Q: The target is a low molecular weight phosphatase family protein from Streptomyces.

Target sequence: MAEDRVEQPDRELTVLFVCTGNMHRSVLAERLLAPKLPAARVRSAGTEADGRVGMDPATRSVLRQLGAEGGEFASRRLTAELVAGSDLVLGMEREHREAAVRLSPGSLRRCFTLKEFLRLDGDADRRGAVAPVPPAADGIADPWGQSYDVLRACAEELDRLTADVAVLLRA

Starting minibinder: MKKYNKKYSEKAIELAEKLLEKYKEGNKDPPYVILGNDKLESLTDEEIAVIYDIFPALRENYEKGEEILKEIKKA

The two are predicted to dock like this:
Amino acid sequence: MAEDRVEQPDRELTVLFVCTGNMHRSVLAERLLAPKLPAARVRSAGTEADGRVGMDPATRSVLRQLGAEGGEFASRRLTAELVAGSDLVLGMEREHREAAVRLSPGSLRRCFTLKEFLRLDGDADRRGAVAPVPPAADGIADPWGQSYDVLRACAEELDRLTADVAVLLRA
Amino acid sequence: MKKYNKKYSEKAIELAEKLLEKYKEGNKDPPYVILGNDKLESLTDEEIAVIYDIFPALRENYEKGEEILKEIKKA
């Protein structure tokens, strides 16, 4: 029997992106981060997702334009199990971070908004040590109901932000 | 307006017409709900962009949606 050592991880890092519907922002973030951080398991969920909806063709289209793949997809509802089972939870807006914490209070130090995570260099202790920012500075606006150009701009921003997340997580 | 000067398939035009009619009837659902993923996934990226430009966030201006439809038909 091969010997097990506590210092060797048996599982990959799990990152969970959270938005409201699991139709645009969290899907984009998931599919844009995954190829940048292949050693991690990257997932997404929505606080109000119904779990029956395949990927929006416009989302698939903008992913294709950015060199990412849509693949098989079905929206999913955020659950306490998903939050508790994730090493890092990244909400698109503060309300998504708060929803994750409410579902799994023990996960507080692993829950951020995406922009907050980057602003704090991934360190929950900096949350109390640095000056606060307005909620909009920590959020990514919902492109739902907007034009294709707005969705593409959202995807381009998430492409840049997930690149920064990948760098931070590899460090 | 002039950015819709490419040739679009007959299928894309028919879907755009259906979508605009649904919005005029007061439907507020996104295109993938109204038309279905299978139909939209058969379109080019440019055609999908046009379909989503007609989407209800722009419907506050039905004239713009109708102008878009006229432009794609002329090409």

A: The structures and binding effects are all computed rather than measured, so they may be mistaken.

Q: What do the binder substitutions Y52E and D53Y do in the first round?

A: They are predicted to be severely damaging, leaving no reliable pose. Y52, on the binder's fourth helix, hydrogen-bonds to target D56 and rests against it and A58, while its neighbor D53 only grazes target S147 and Y148. Glutamate may be repelled by that aspartate, though the two effects cannot be separated.

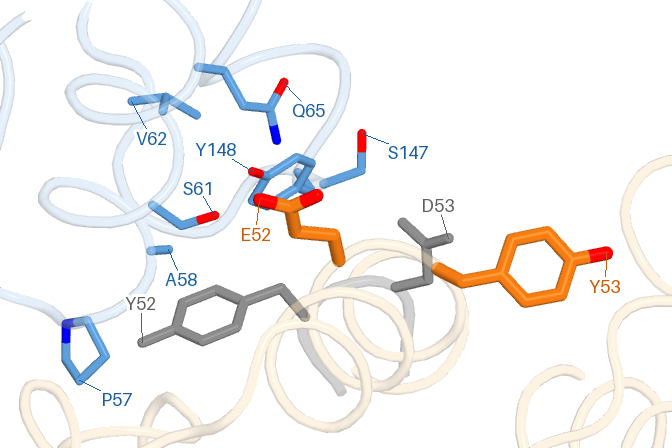
Y52E and D53Y overlaid on the earlier pose near target A58 and Y148, with old side chains gray, new ones orange and target residues blue. Throughout, dashed lines are the polar contacts of just the one model drawn; the text follows the consensus of the predictions, so the two can differ.

Q: What about N37L, E41S and I48M?

A: The set is predicted to be very damaging, with no dependable pose. In the third helix, N37 hydrogen-bonds to the backbone of target M55 and E41 forms a salt bridge with target R60. Leucine and serine cannot reproduce those bonds. Methionine also replaces the branched side chain lying against target A58 and Y148.

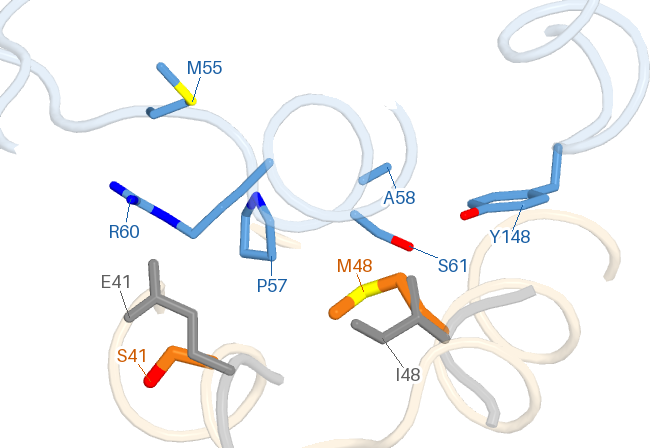
I48M and E41S near target P57, A58, R60 and Y148.

Q: And N37L with D53E and F55H?

A: Again the predicted effect is highly damaging, and the binder's placement becomes uncertain. N37's backbone bond is a plausible shared cause, but the lightly engaged D53 also lengthens, and a more polar ring replaces F55 against target G145.

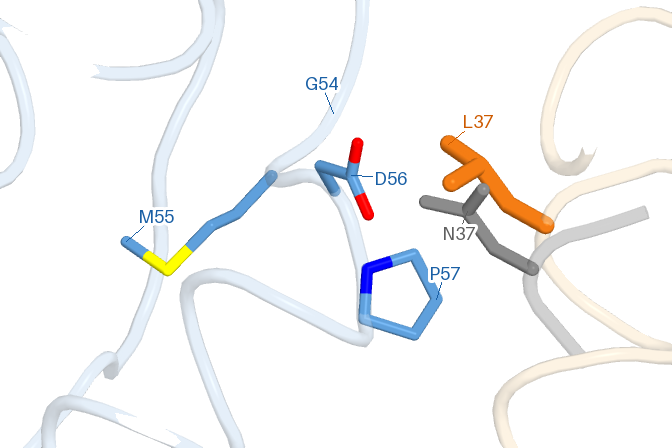
N37L beside target G54, M55, D56 and P57.

Q: How does P30F fare?

A: Alone, it is predicted to be severely damaging. Binder P30 sits in a loop and just brushes target W144. Phenylalanine may be too bulky there or may reshape the loop, but there is no trustworthy pose to tell which.

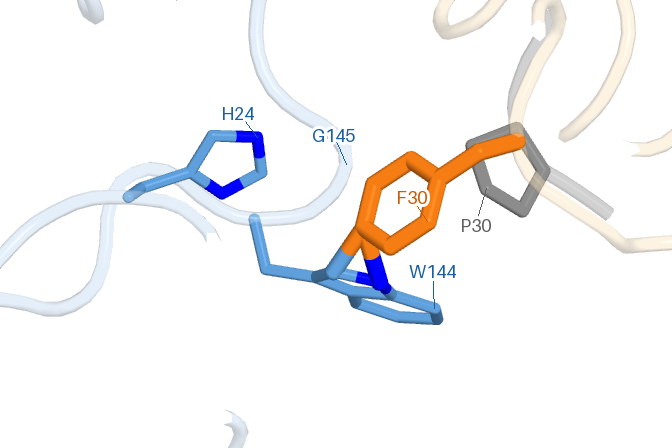
P30F near target H24, W144 and G145.

Q: What happens with Y52K?

A: It is predicted to be very damaging, with no settled pose. A positive charge might seem to suit target D56, but lysine lacks the flat ring that covers D56 and A58. Tyrosine's shape and hydroxyl probably matter more here than charge.

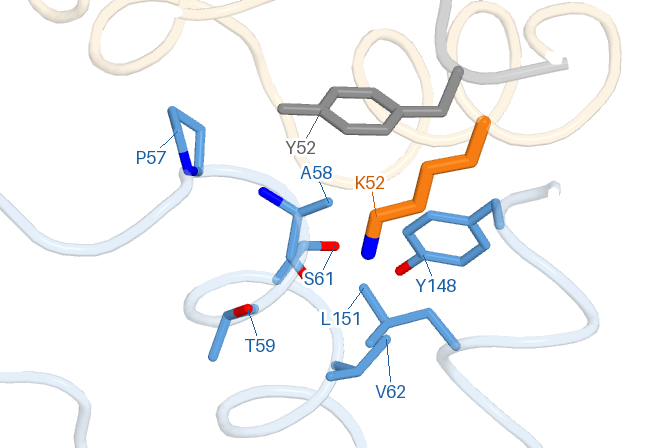
Y52K overlaid on the earlier pose near target P57, A58 and Y148.

Q: And Y52E with A57M?

A: This pair is also predicted to be highly damaging, and no convincing complex forms. Binder A57 has no consistent target contact, so losing Y52's ring and hydrogen bond is the likelier cause.

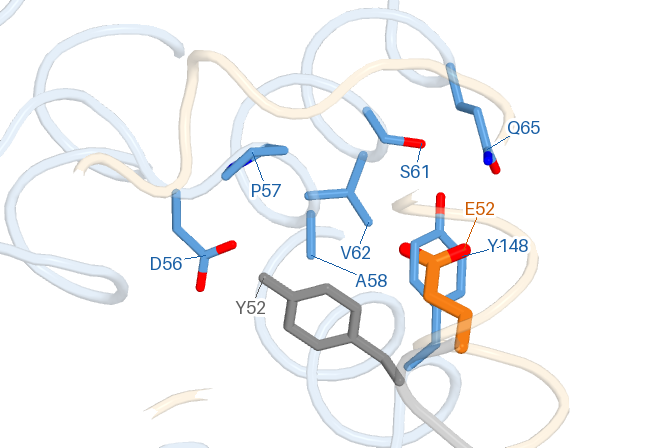
Y52E overlaid on the earlier pose near target D56, P57 and A58.

Q: What does T44S do?

A: It is predicted to be advantageous and becomes the running best. Neither threonine nor serine at this binder loop position steadily touches the target. Elsewhere, binder P30 now rests on target W144, but the contacts do not explain why removing a methyl group helps.

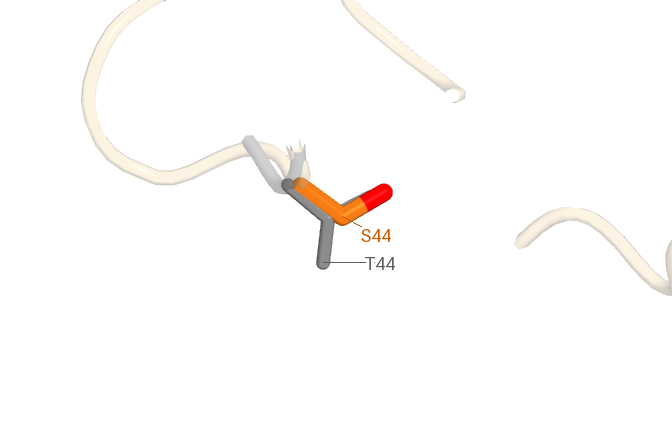
T44S, with no target residue close enough to draw.

Q: How about Y32K?

A: It is predicted to be tolerated, with essentially no change, so the running best stays. Y32, in the second helix, lies against target M23, D56 and P57, while lysine touches only D56. Its charge may offset the lost packing, although no salt bridge appears.

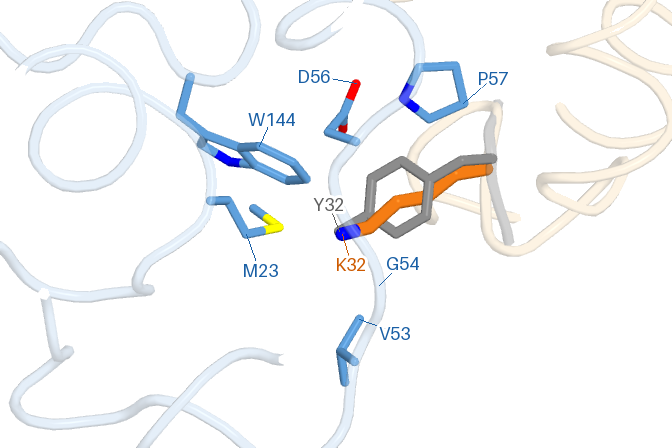
Y32K near target M23, D56 and P57.

Q: What comes of Y32H, E41F and Y52A?

A: The trio is predicted to be severely damaging, without a reliable pose. Histidine puts a smaller ring by target M23, phenylalanine cannot pair with target R60, and alanine gives up Y52's ring and hydroxyl. The blame could be shared.

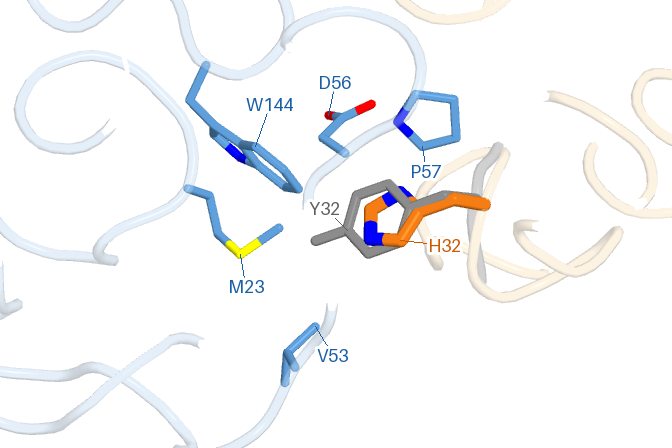
Y32H overlaid on the earlier pose near target M23, D56 and P57.

Q: And D45T, A49L and Y52W?

A: These are predicted to be very damaging, leaving the pose unresolved. Binder D45 hydrogen-bonds to target S61 and pairs with R64, a salt bridge threonine cannot make. Leucine may crowd target Y148, where A49 nestles, and tryptophan is larger than Y52 and lacks its hydroxyl.

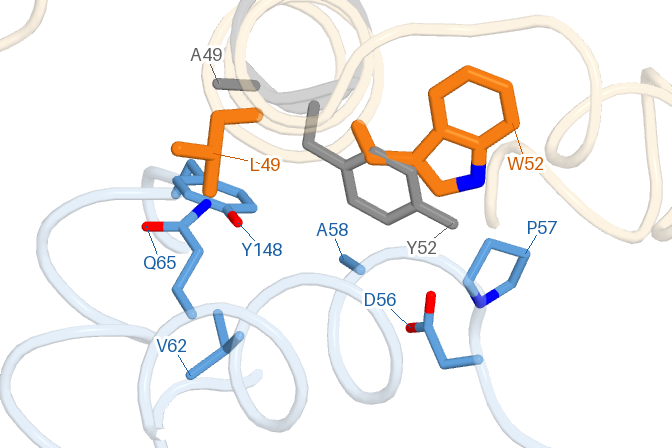
Y52W and A49L overlaid on the earlier pose near target D56, A58 and Y148.

Q: What about D45E with F55E?

A: The prediction is again strongly damaging, with no firm placement. D45E keeps the charge, but its extra length may misalign the bonds to target S61 and R64. F55E puts a carboxylate where a ring lay against target G145. Either could be responsible.

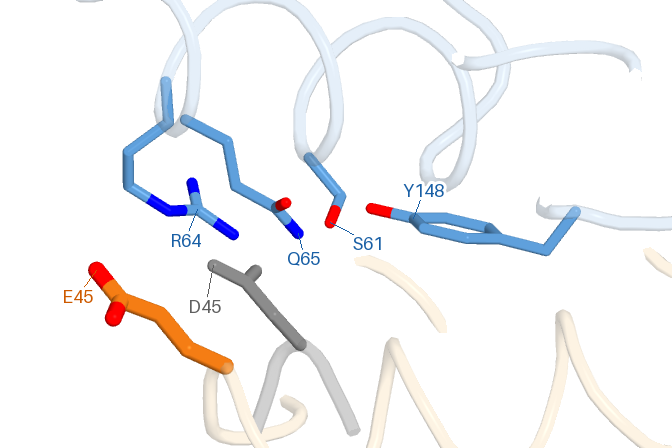
D45E overlaid on the earlier pose near target S61 and R64.

Q: How do Y32L, N37W and I48S fare?

A: Together they are predicted to be severely damaging, and no credible pose emerges. Leucine removes the ring beside target M23, tryptophan replaces the small amide bonded to target M55, and serine offers less nonpolar surface to target A58 and S61. None is tested alone.

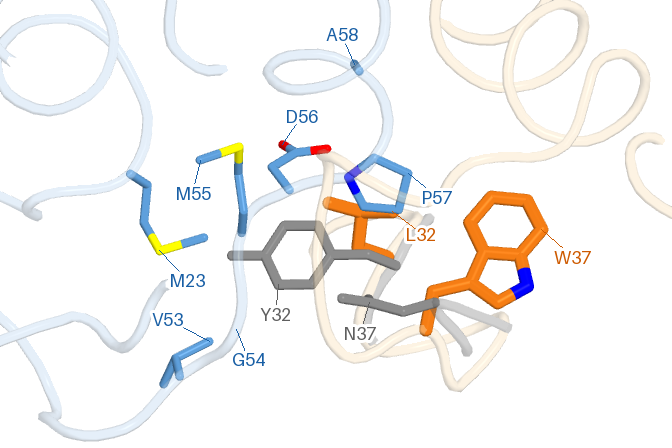
Y32L and N37W overlaid on the earlier pose near target M23, M55 and P57.

Q: And Y32Q, Y52S and P56I?

A: This combination is predicted to be highly damaging, with the pose in doubt. Both tyrosines beside target D56 go, and binder P56 no longer offers its ring to target Q146. Given Y52K, the loss of Y52 is a natural suspect.

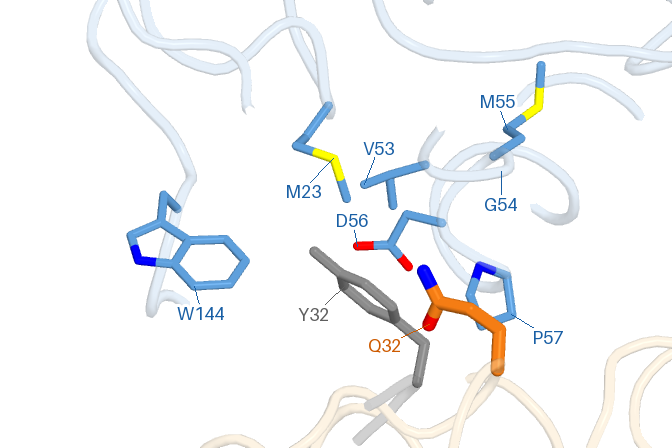
Y32Q near target M23, D56 and P57.

Q: What do Y32R and P56G do?

A: They are predicted to be strongly advantageous and give the new running best. Arginine keeps tyrosine's contacts with target M23, D56 and P57 and adds a salt bridge to D56. Its long, flat-tipped side chain seems to supply both packing and charge, where lysine loses packing. Binder G56 only skims target G145 and Q146.

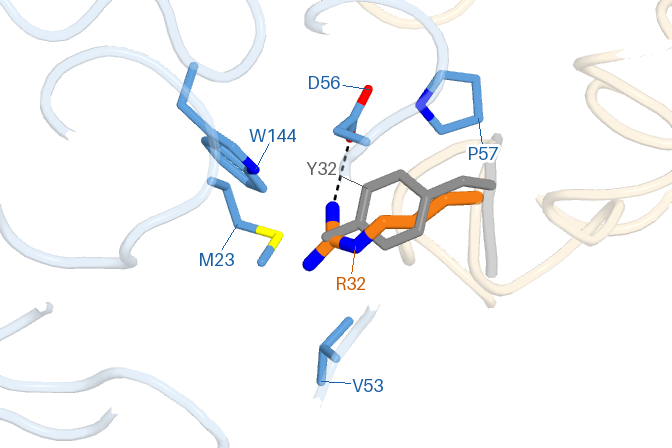
Y32R near target M23, D56 and P57.

Q: What if R32Y then restores the tyrosine?

A: That is predicted to be very damaging, so arginine stays. Tyrosine touches the same target residues but loses the salt bridge. Binder Y52 gains contact with target Y148, but F55 leaves target W144, and binder D53 nears the like-charged target D149. With binder G56 unchanged, this round shows that arginine itself matters.

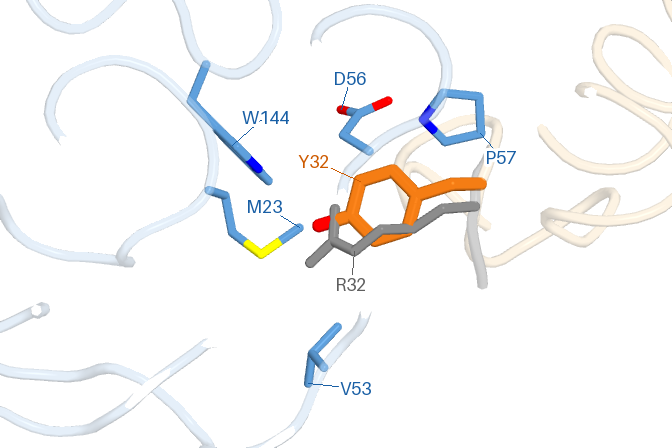
R32Y near target M23, D56 and P57.

Q: How about D29M, P30G and F55Y?

A: The three are predicted to be advantageous and are carried into the running best. Binder loop positions 29 and 30, previously without steady contacts, now both graze target W144. Y55 lies against target W144 and G145 as F55 did. Keeping a six-membered ring probably preserves that fit, but the gain cannot be assigned to one substitution.

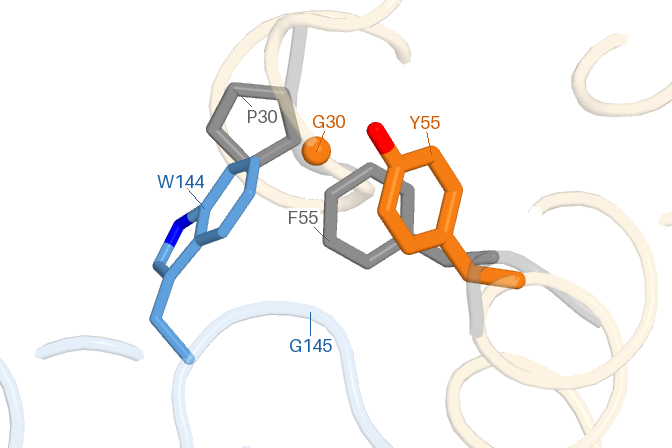
F55Y and P30G near target W144 and G145.

Q: And K3L, R32Q and E41W?

A: They are predicted to be damaging and are not kept. Binder K3, in a loop, loses its salt bridge to target D149, and W41 touches target P57 and R60 without E41's charge pairing. Q32 stays against target D56 and P57 and gains a hydrogen bond to the G54 backbone. Binder I48 shifts from target S61 toward P57 and Y148. The new contacts apparently do not make up for the lost charges.

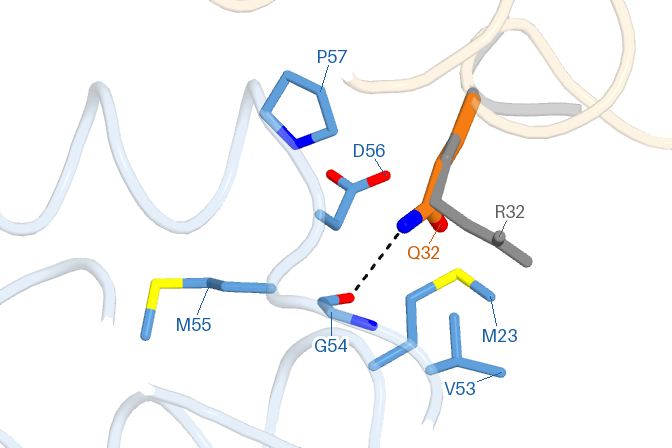
R32Q near target G54, D56 and P57.

Q: Which design is best overall?

A: The one carrying D29M, P30G, Y32R, T44S, F55Y and P56G, which is predicted to bind far better than the start.

Final sequence: MKKYNKKYSEKAIELAEKLLEKYKEGNKMGPRVILGNDKLESLSDEEIAVIYDIYGALRENYEKGEEILKEIKKA

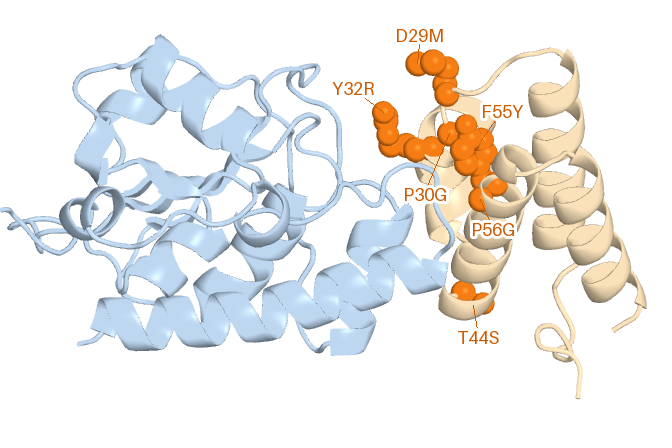
The whole final complex, with the target pale blue, the binder pale orange and side chains that differ from the start as orange spheres.

Q: What does this target want from a binder?

A: The predictions favor close coverage of target D56, P57 and A58, with tyrosine at binder position 52 supplying a ring and a hydrogen bond, and arginine at 32. That arginine's salt bridge is absent from the final model, so it may be intermittent.

Around this center, the favored design keeps binder N37's amide on the target M55 backbone, nonpolar L40 and I48 against target P57 and A58 respectively, and small A49 by target Y148. Binder E41, D45 and K3 complement the charges of target R60, R64 and D149. Binder Y55 and R59 cover target W144 and G145, with R59 bonding to their backbone, while binder D53 bonds to the backbone of target Y148.

The predictions argue against replacing binder Y52, putting phenylalanine at 30 or returning to tyrosine at 32. Removing the polar partners at 37, 41 and 45 also looks risky, though that evidence comes only from combined substitutions.